# Mutational analysis of a nanobody against a bacterial S4 domain protein

The nanobody covered a surface of a bacterial RNA-binding S4 domain-containing protein made up of a helix, its flanking loops and the edge of the C-terminal strand. All structures and binding changes described here were computational predictions, not experimental observations.

Target sequence: MPSTQPITEDYIKLDSFLKWQNLVDTGGAAKQMIQDGEIRVNGKIETRRGRKLVKGDKVTFKGKTLTVEI

Starting nanobody: QVQLQESGGGLVQPGSSLRLSCAASGFDIGESNMAWVRQAPGKGPEWVSSIMAGSGNIWYATSVKGRFSISRDNPSKTLYLQMNSLRPEDSAVYYCARSTTTSSGIFKVYRGQGTQVTVSS

The predicted pose of the binder on its target:
């Protein structure tokens, strides 16, 4: 059952997050980095570009961790 | 306070063009990462295009590359999305968005109210 959260703010896909944060130079780089296992979500390696990031999720990249507050 | 106001949506036929505008206030759009995000009924949000602070590097989703063009006019504090060769699958509410990341690593998104784009024959 959906929660009370607004539908437009439910999640951001991992590859979009990387691109919007300018964490990669190209869209191909985002795809490659995710598929090579360079990204952790909540401490676990994530290889799916479409991983849904919700409020409170933590994305770790090159030793840095960002917390999602969407 | 940060405010974002989208406009320019409408009902158009396939193959048409539309230009969306986003009036921004309360911050410097040239120093912020800005994006267009769309959401169709029953679907999750899709990041369409973004333009980066400073350098102005531009990104497009594969589904719109070659048809859509993002730009900004820093003096008028306006972000644009030129949409050409519109298709029915482009139908969605389009949101202007700004992101910030705090020094402690908190990524936050600000979005406007959205403007409806409907592409139907």

Residues were numbered sequentially along each chain, not by an antibody scheme. At the start, the target's helix residue W20 was surrounded by binder residues from all three complementarity-determining regions (CDRs) and the framework, while the CDR3 backbone paired with target T67 and E69. Each trial was built on and compared with the reference, the best design up to that point.

## Trial 1. A97M

With A97M applied, binding was predicted to persist about unchanged, and the reference was kept. In CDR3, A97 had rested against target W20. No reliable pose emerged for the variant, so how the longer methionine fitted remained uncertain.

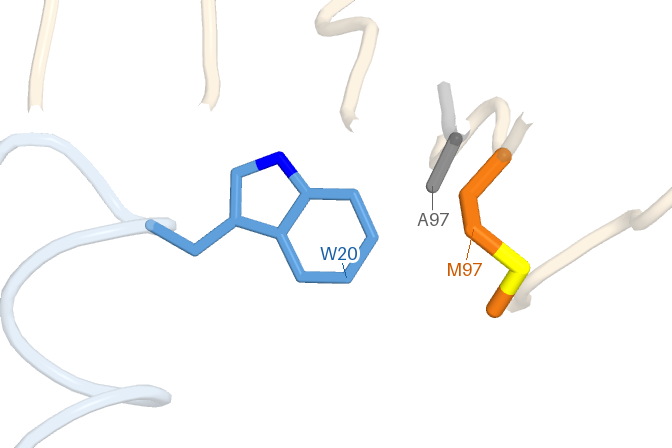
A97M beside target W20, with the old side chain in gray, the new one in orange and the target in blue. Each close-up shows one of several predicted models, with close polar atoms joined by dashes; the text goes by what most predictions agree on, which may be fewer bonds.

## Trial 2. A35Y

With A35Y, affinity was expected to decrease, and the mutation was dropped. The methyl group of CDR1 residue A35 had touched target W20. A tyrosine ring may have crowded the tryptophan, although the variant could not be placed with confidence.

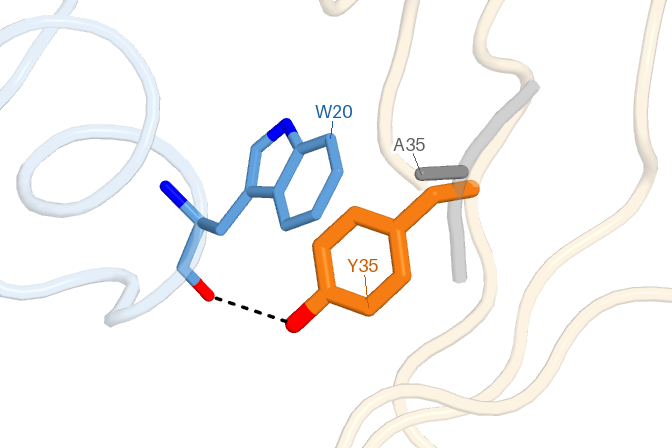
A35Y beside target W20.

## Trial 3. M34Y

The predicted affinity of M34Y showed no real departure from the reference, which stood. In CDR1, M34 had only grazed target W20, and tyrosine made no lasting contact, suggesting that this side chain contributed little. Elsewhere, binder V109 gained a main-chain hydrogen bond with target E69.

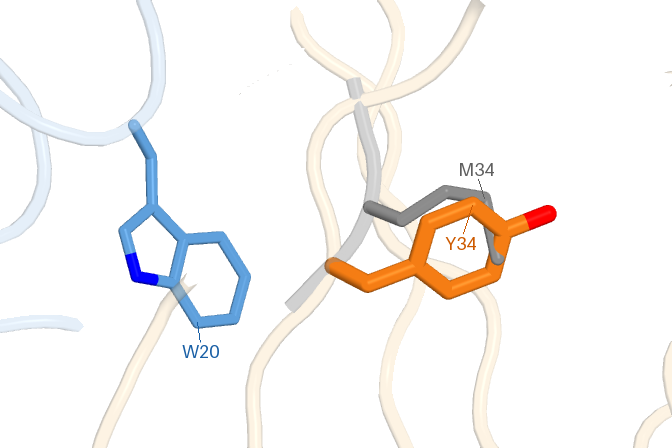
M34Y near target W20.

## Trial 4. N33L/W59K/G105W

The N33L/W59K/G105W variant showed reduced binding in the model and was discarded. Binder N33 had hydrogen-bonded to the backbone of target W20, W59 in CDR2 had lain across target K19 and V24 to G27, and G105 in CDR3 had paired with the backbone of target T67. The mutations removed an amide, replaced a broad ring with a charge and added bulk at the strand. None was isolated, and no dependable pose was obtained.

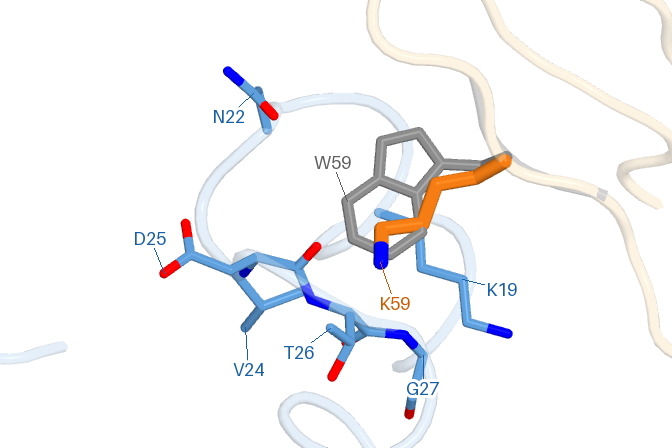
W59K overlaid on the reference pose, with target K19, N22 and V24 to G27.

## Trial 5. T101I/G105L

The binder with T101I/G105L was predicted to bind about as avidly as the reference, which was retained. In CDR3, I101 traded threonine's hydrogen bond to target Q21 for packing against Q21 and L66. Binder L105 kept the backbone bond to target T67 and also reached L66. Binder S99 and V109 gained hydrogen bonds to target Q21 and E69, respectively, while binder I106 lost contact with T67. These changes may have offset one another.

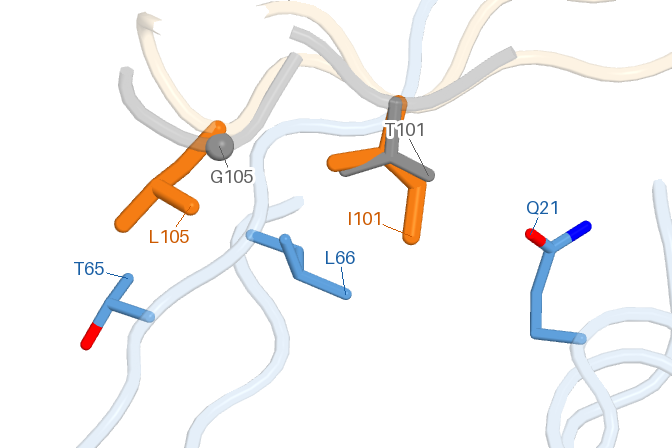
T101I/G105L with target Q21, T65 and L66.

## Trial 6. G105T/F107P

For G105T/F107P, the computed strength of binding fell, and the pair was rejected. In CDR3, F107 had nestled among target F17, W20, Q21 and I70, its backbone bonded to T67 and E69; binder G105 had also bonded to T67. Proline lacks both an aromatic ring and a backbone NH, making it a plausible cause, but the pose was unresolved and G105T may have contributed.

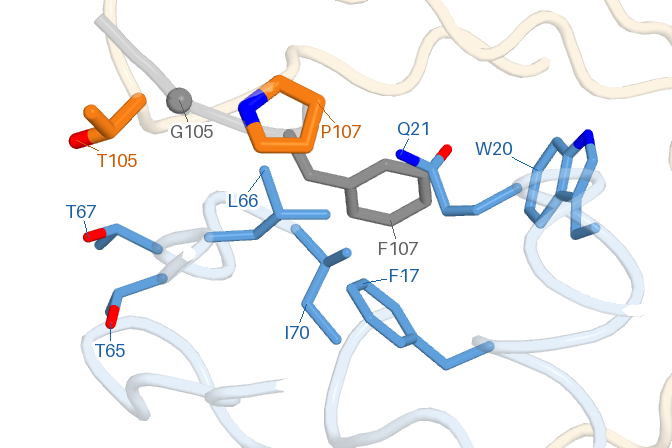
G105T/F107P overlaid on the reference pose, with target F17, W20, Q21, T65 to T67 and I70.

## Trial 7. I106R

When I106R was applied, modelled binding stayed about the same, as did the reference. In CDR3, I106 had touched target T67 and E69. Arginine lost the former contact and added a salt bridge to E69, while framework P45 reached target D10. Surface salt bridges compete with water, which may explain the lack of benefit.

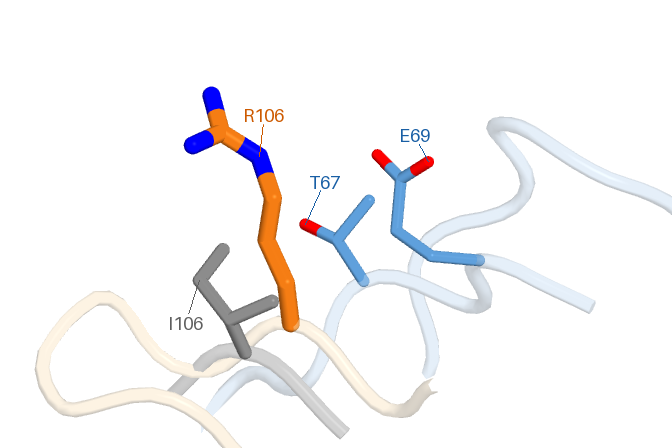
I106R with target T67 and E69.

## Trial 8. N33Y/A97K/F107R

With N33Y/A97K/F107R, affinity was predicted to decrease, and the variant was set aside. All three original residues had engaged target W20, N33 through a hydrogen bond and the others through packing. Two positive charges probably suited this largely nonpolar patch poorly, but no trustworthy pose was available and the effects could not be separated.

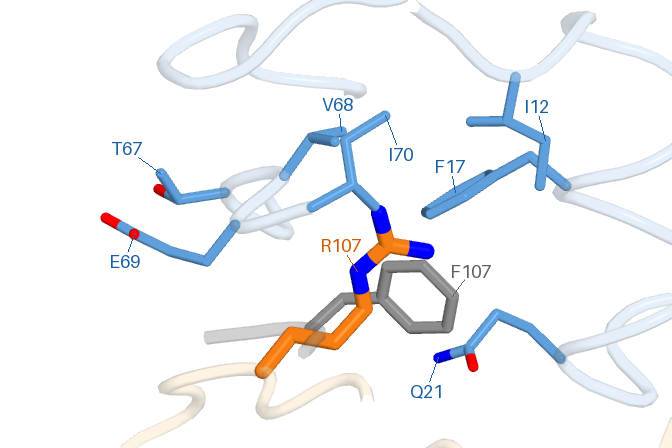
F107R overlaid on the reference pose, with target I12, F17, Q21 and T67 to I70.

## Trial 9. S50T/W59L/R98K

The computed affinity of S50T/W59L/R98K remained near that of the reference, which was kept. In CDR2, T50 packed against target W20, which serine had only brushed, whereas L59 held target K19 but lost V24 to G27. Neither residue at binder position 98 made steady contact. Gains at T50 and a backbone bond between binder V109 and target E69 may have compensated for the missing ring.

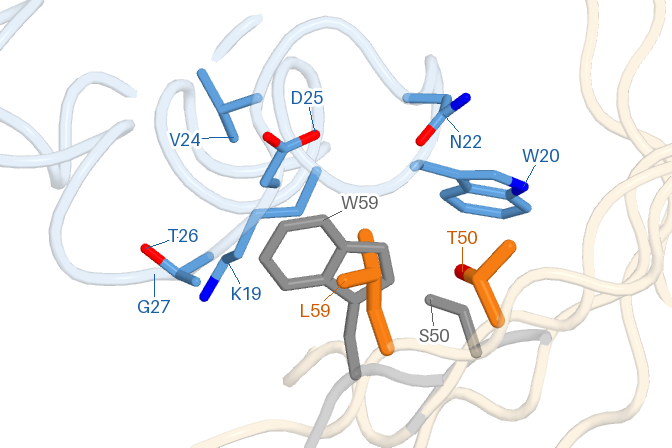
S50T/W59L with target K19, W20, N22 and V24 to G27.

## Trial 10. S55G/K108R

The S55G/K108R variant showed essentially unchanged predicted binding and was not adopted. CDR2 position 55 made no stable contact in either form, and R108 in CDR3 lay against target E69 as lysine had, preserving the charge. Binder N57 gained a hydrogen bond to target N22, while binder W59 and V109 lost contact with target V24 and W20, respectively.

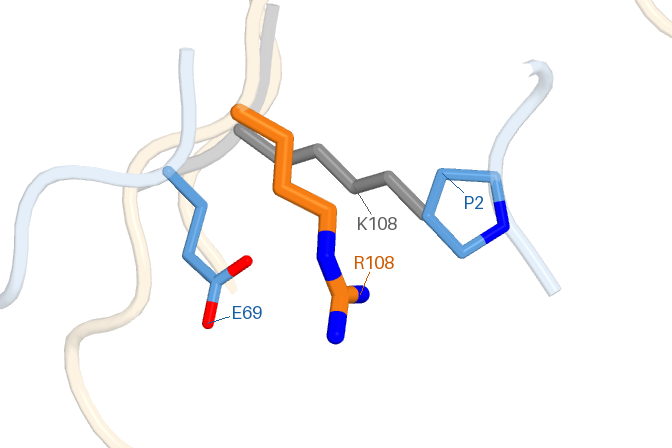
K108R with target P2 and E69.

## Trial 11. S99G

The binder with S99G was expected to bind more avidly than the reference, and it became the new reference. In CDR3, S99 had packed against target W20, which glycine scarcely reached. Framework Y95 gained a hydrogen bond to the backbone of target Q5 and contact with I7, and binder V109 paired with the backbone of target E69. Binder W47 and I106 lost contact with target S16 and T67, respectively. Removing the side chain may have let the nanobody settle differently around W20.

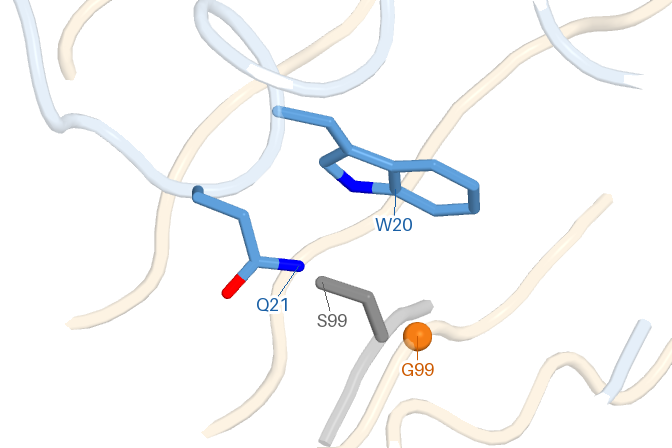
S99G with target W20 and Q21.

## Trial 12. A53G/T101I

For A53G/T101I, the predicted strength of binding grew, and both mutations joined S99G in the reference. CDR2 position 53 stayed out of steady contact, while I101 again exchanged a hydrogen bond for packing against target Q21 and L66. Binder N33 lost its bond to the backbone of target W20 but bonded to Q21 and, through its own backbone, to W20. Framework W47 shifted from target I12 to S16, and binder Q113 lost a bond to target T4.

Isoleucine plausibly suited the nonpolar L66, but it had brought no net gain alongside G105L in trial 5, so it could not be credited alone.

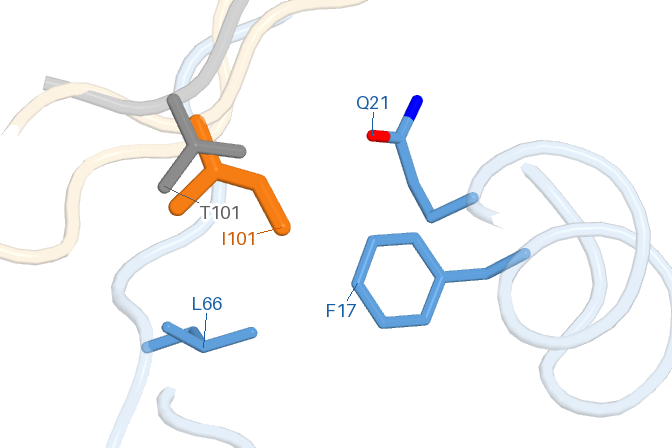
T101I with target F17, Q21 and L66.

## Trial 13. M52H

With M52H applied, binding was predicted to hold roughly steady, and the reference stood. In CDR2, methionine had touched target W20, Q21 and N22, whereas the more polar histidine touched only N22. Binder N33 and M34 gained contacts with W20, perhaps compensating. Binder W47 exchanged target S16 and K19 for I12, and binder W59 lost its hydrogen bond to N22.

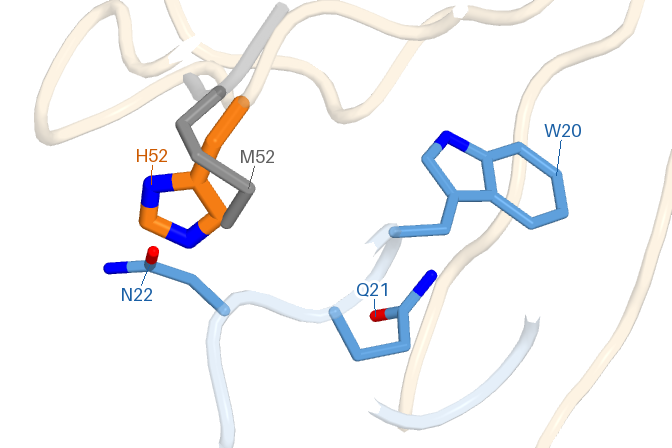
M52H with target W20, Q21 and N22.

## Trial 14. K108Y

With K108Y, affinity was expected to decrease sharply, and the mutation was rejected. Binder K108 had made only marginal contact with target E69, and the variant had no reliable pose, so contacts did not explain the size of the loss. The earlier tolerance of arginine suggested that positive charge or flexibility mattered here.

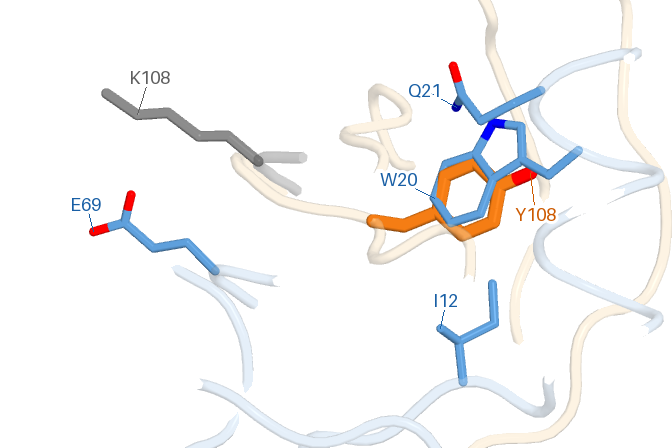
K108Y overlaid on the reference pose, with target I12, W20, Q21 and E69.

## Trial 15. D28T/M52H/V109N

The modelled affinity of D28T/M52H/V109N improved on the reference, and all three mutations were carried forward. D28T removed a CDR1 charge that had no steady target contact, H52 again touched only target N22, and N109 in CDR3 kept valine's contacts with target W20 and I70. Binder N33 added packing against target Q21. Because M52H alone had been neutral, the gain probably required at least one of the other mutations, but the contacts offered no clear mechanism.

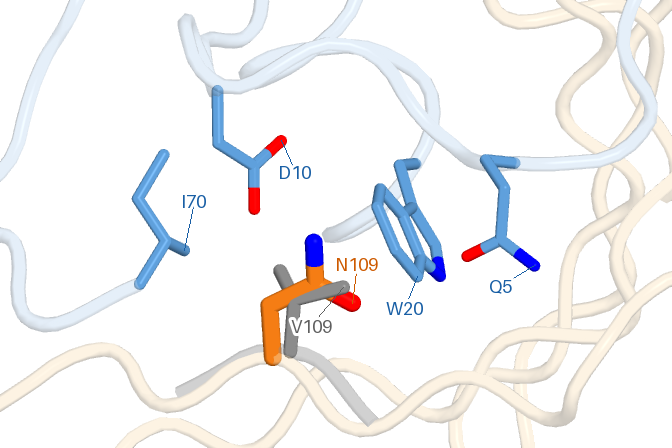
V109N with target Q5, D10, W20 and I70.

## Trial 16. W59Y/I101Q/F107K

The W59Y/I101Q/F107K variant showed greatly reduced predicted binding and was discarded. Binder W59 had covered target K19 and V24 to G27, with hydrogen bonds to N22 and the K19 backbone. Binder I101 had met target Q21 and L66, and binder F107 had sat among target F17, W20, Q21, V68 and I70. Loss of nonpolar packing was a likely cause, although no confident structure was obtained.

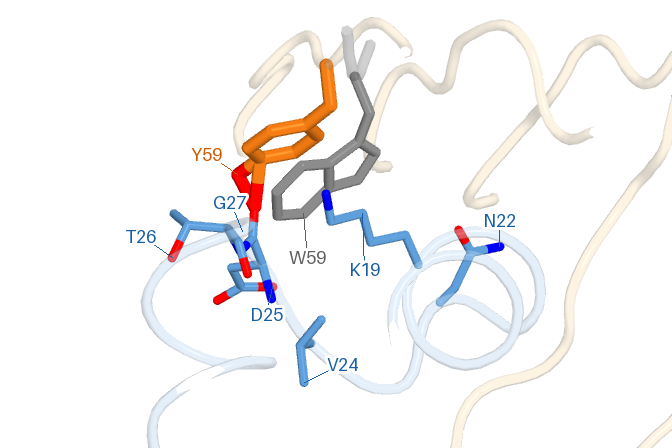
W59Y with target K19, N22 and V24 to G27.

## Trial 17. W59Y/I101Q/F107Y

The binder with W59Y/I101Q/F107Y was predicted to bind far less avidly than the reference and was not kept. The same contacts were at stake as in trial 16, and the pose was again unresolved. Keeping a ring at binder position 107 did not rescue the design, suggesting that the shared W59Y/I101Q pair was costly, that tyrosine's hydroxyl fitted the pocket poorly, or both.

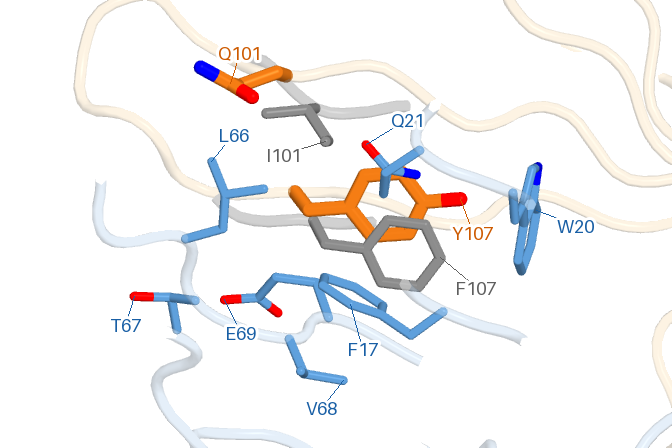
I101Q/F107Y with target F17, W20, Q21 and L66 to E69.

## Trial 18. N33H

For N33H, the computed strength of binding declined, and asparagine was retained. Histidine preserved this CDR1 position's backbone bond to target W20 and its packing against Q21, but lost the hydrogen bond to Q21. The compact amide probably offered a bonding geometry that the ring could not match.

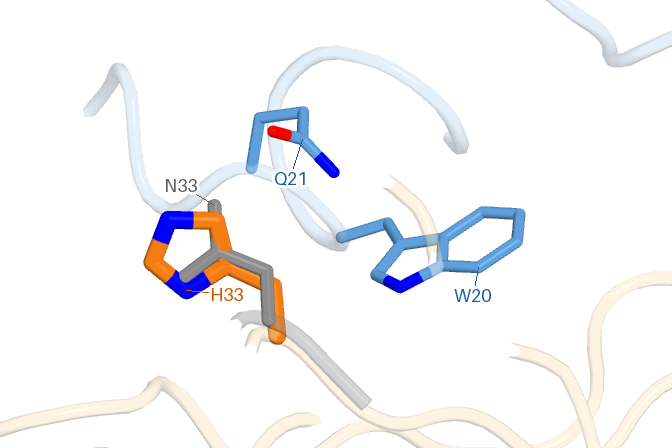
N33H with target W20 and Q21.

## Final design and interface preferences

The best design, from trial 15, carried D28T/M52H/A53G/S99G/T101I/V109N. It was predicted to bind far better than the starting nanobody, with moderate confidence in the modelled interface.

Final sequence: QVQLQESGGGLVQPGSSLRLSCAASGFTIGESNMAWVRQAPGKGPEWVSSIHGGSGNIWYATSVKGRFSISRDNPSKTLYLQMNSLRPEDSAVYYCARGTITSSGIFKNYRGQGTQVTVSS

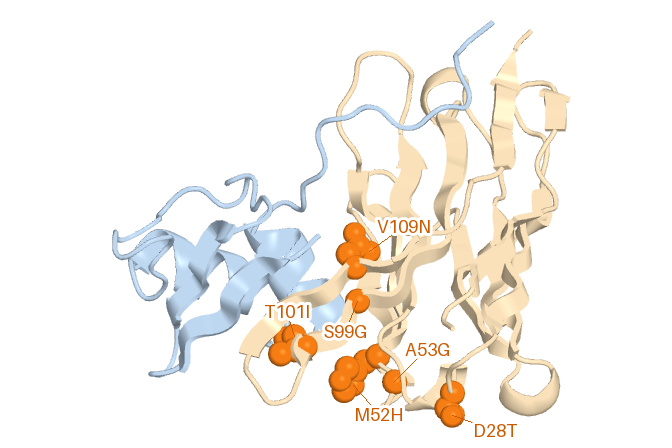
The final complex, with the target in pale blue, the binder in pale orange and side chains that differ from the start as orange spheres.

The predictions favored a binder that enclosed target W20 while leaving it room, with alanine at position 35, glycine at 99 and the rings of W47 and F107 alongside. They also favored asparagine at binder position 33 to hydrogen-bond with target Q21, and a CDR3 backbone that paired with target T67 and E69 through positions 105 and 107. Binder I101 supplied nonpolar contact with target L66, and binder W59 covered target V24 to G27, although neither was shown to be indispensable. Lysine or arginine suited binder position 108, whereas an added salt bridge at 106 brought no evident gain.

The single changes to avoid were tyrosine at 35 or 108 and histidine at 33. Every variant that replaced F107 also lost predicted affinity, always in combination with other mutations, so phenylalanine remained the best-supported choice for the target's nonpolar pocket.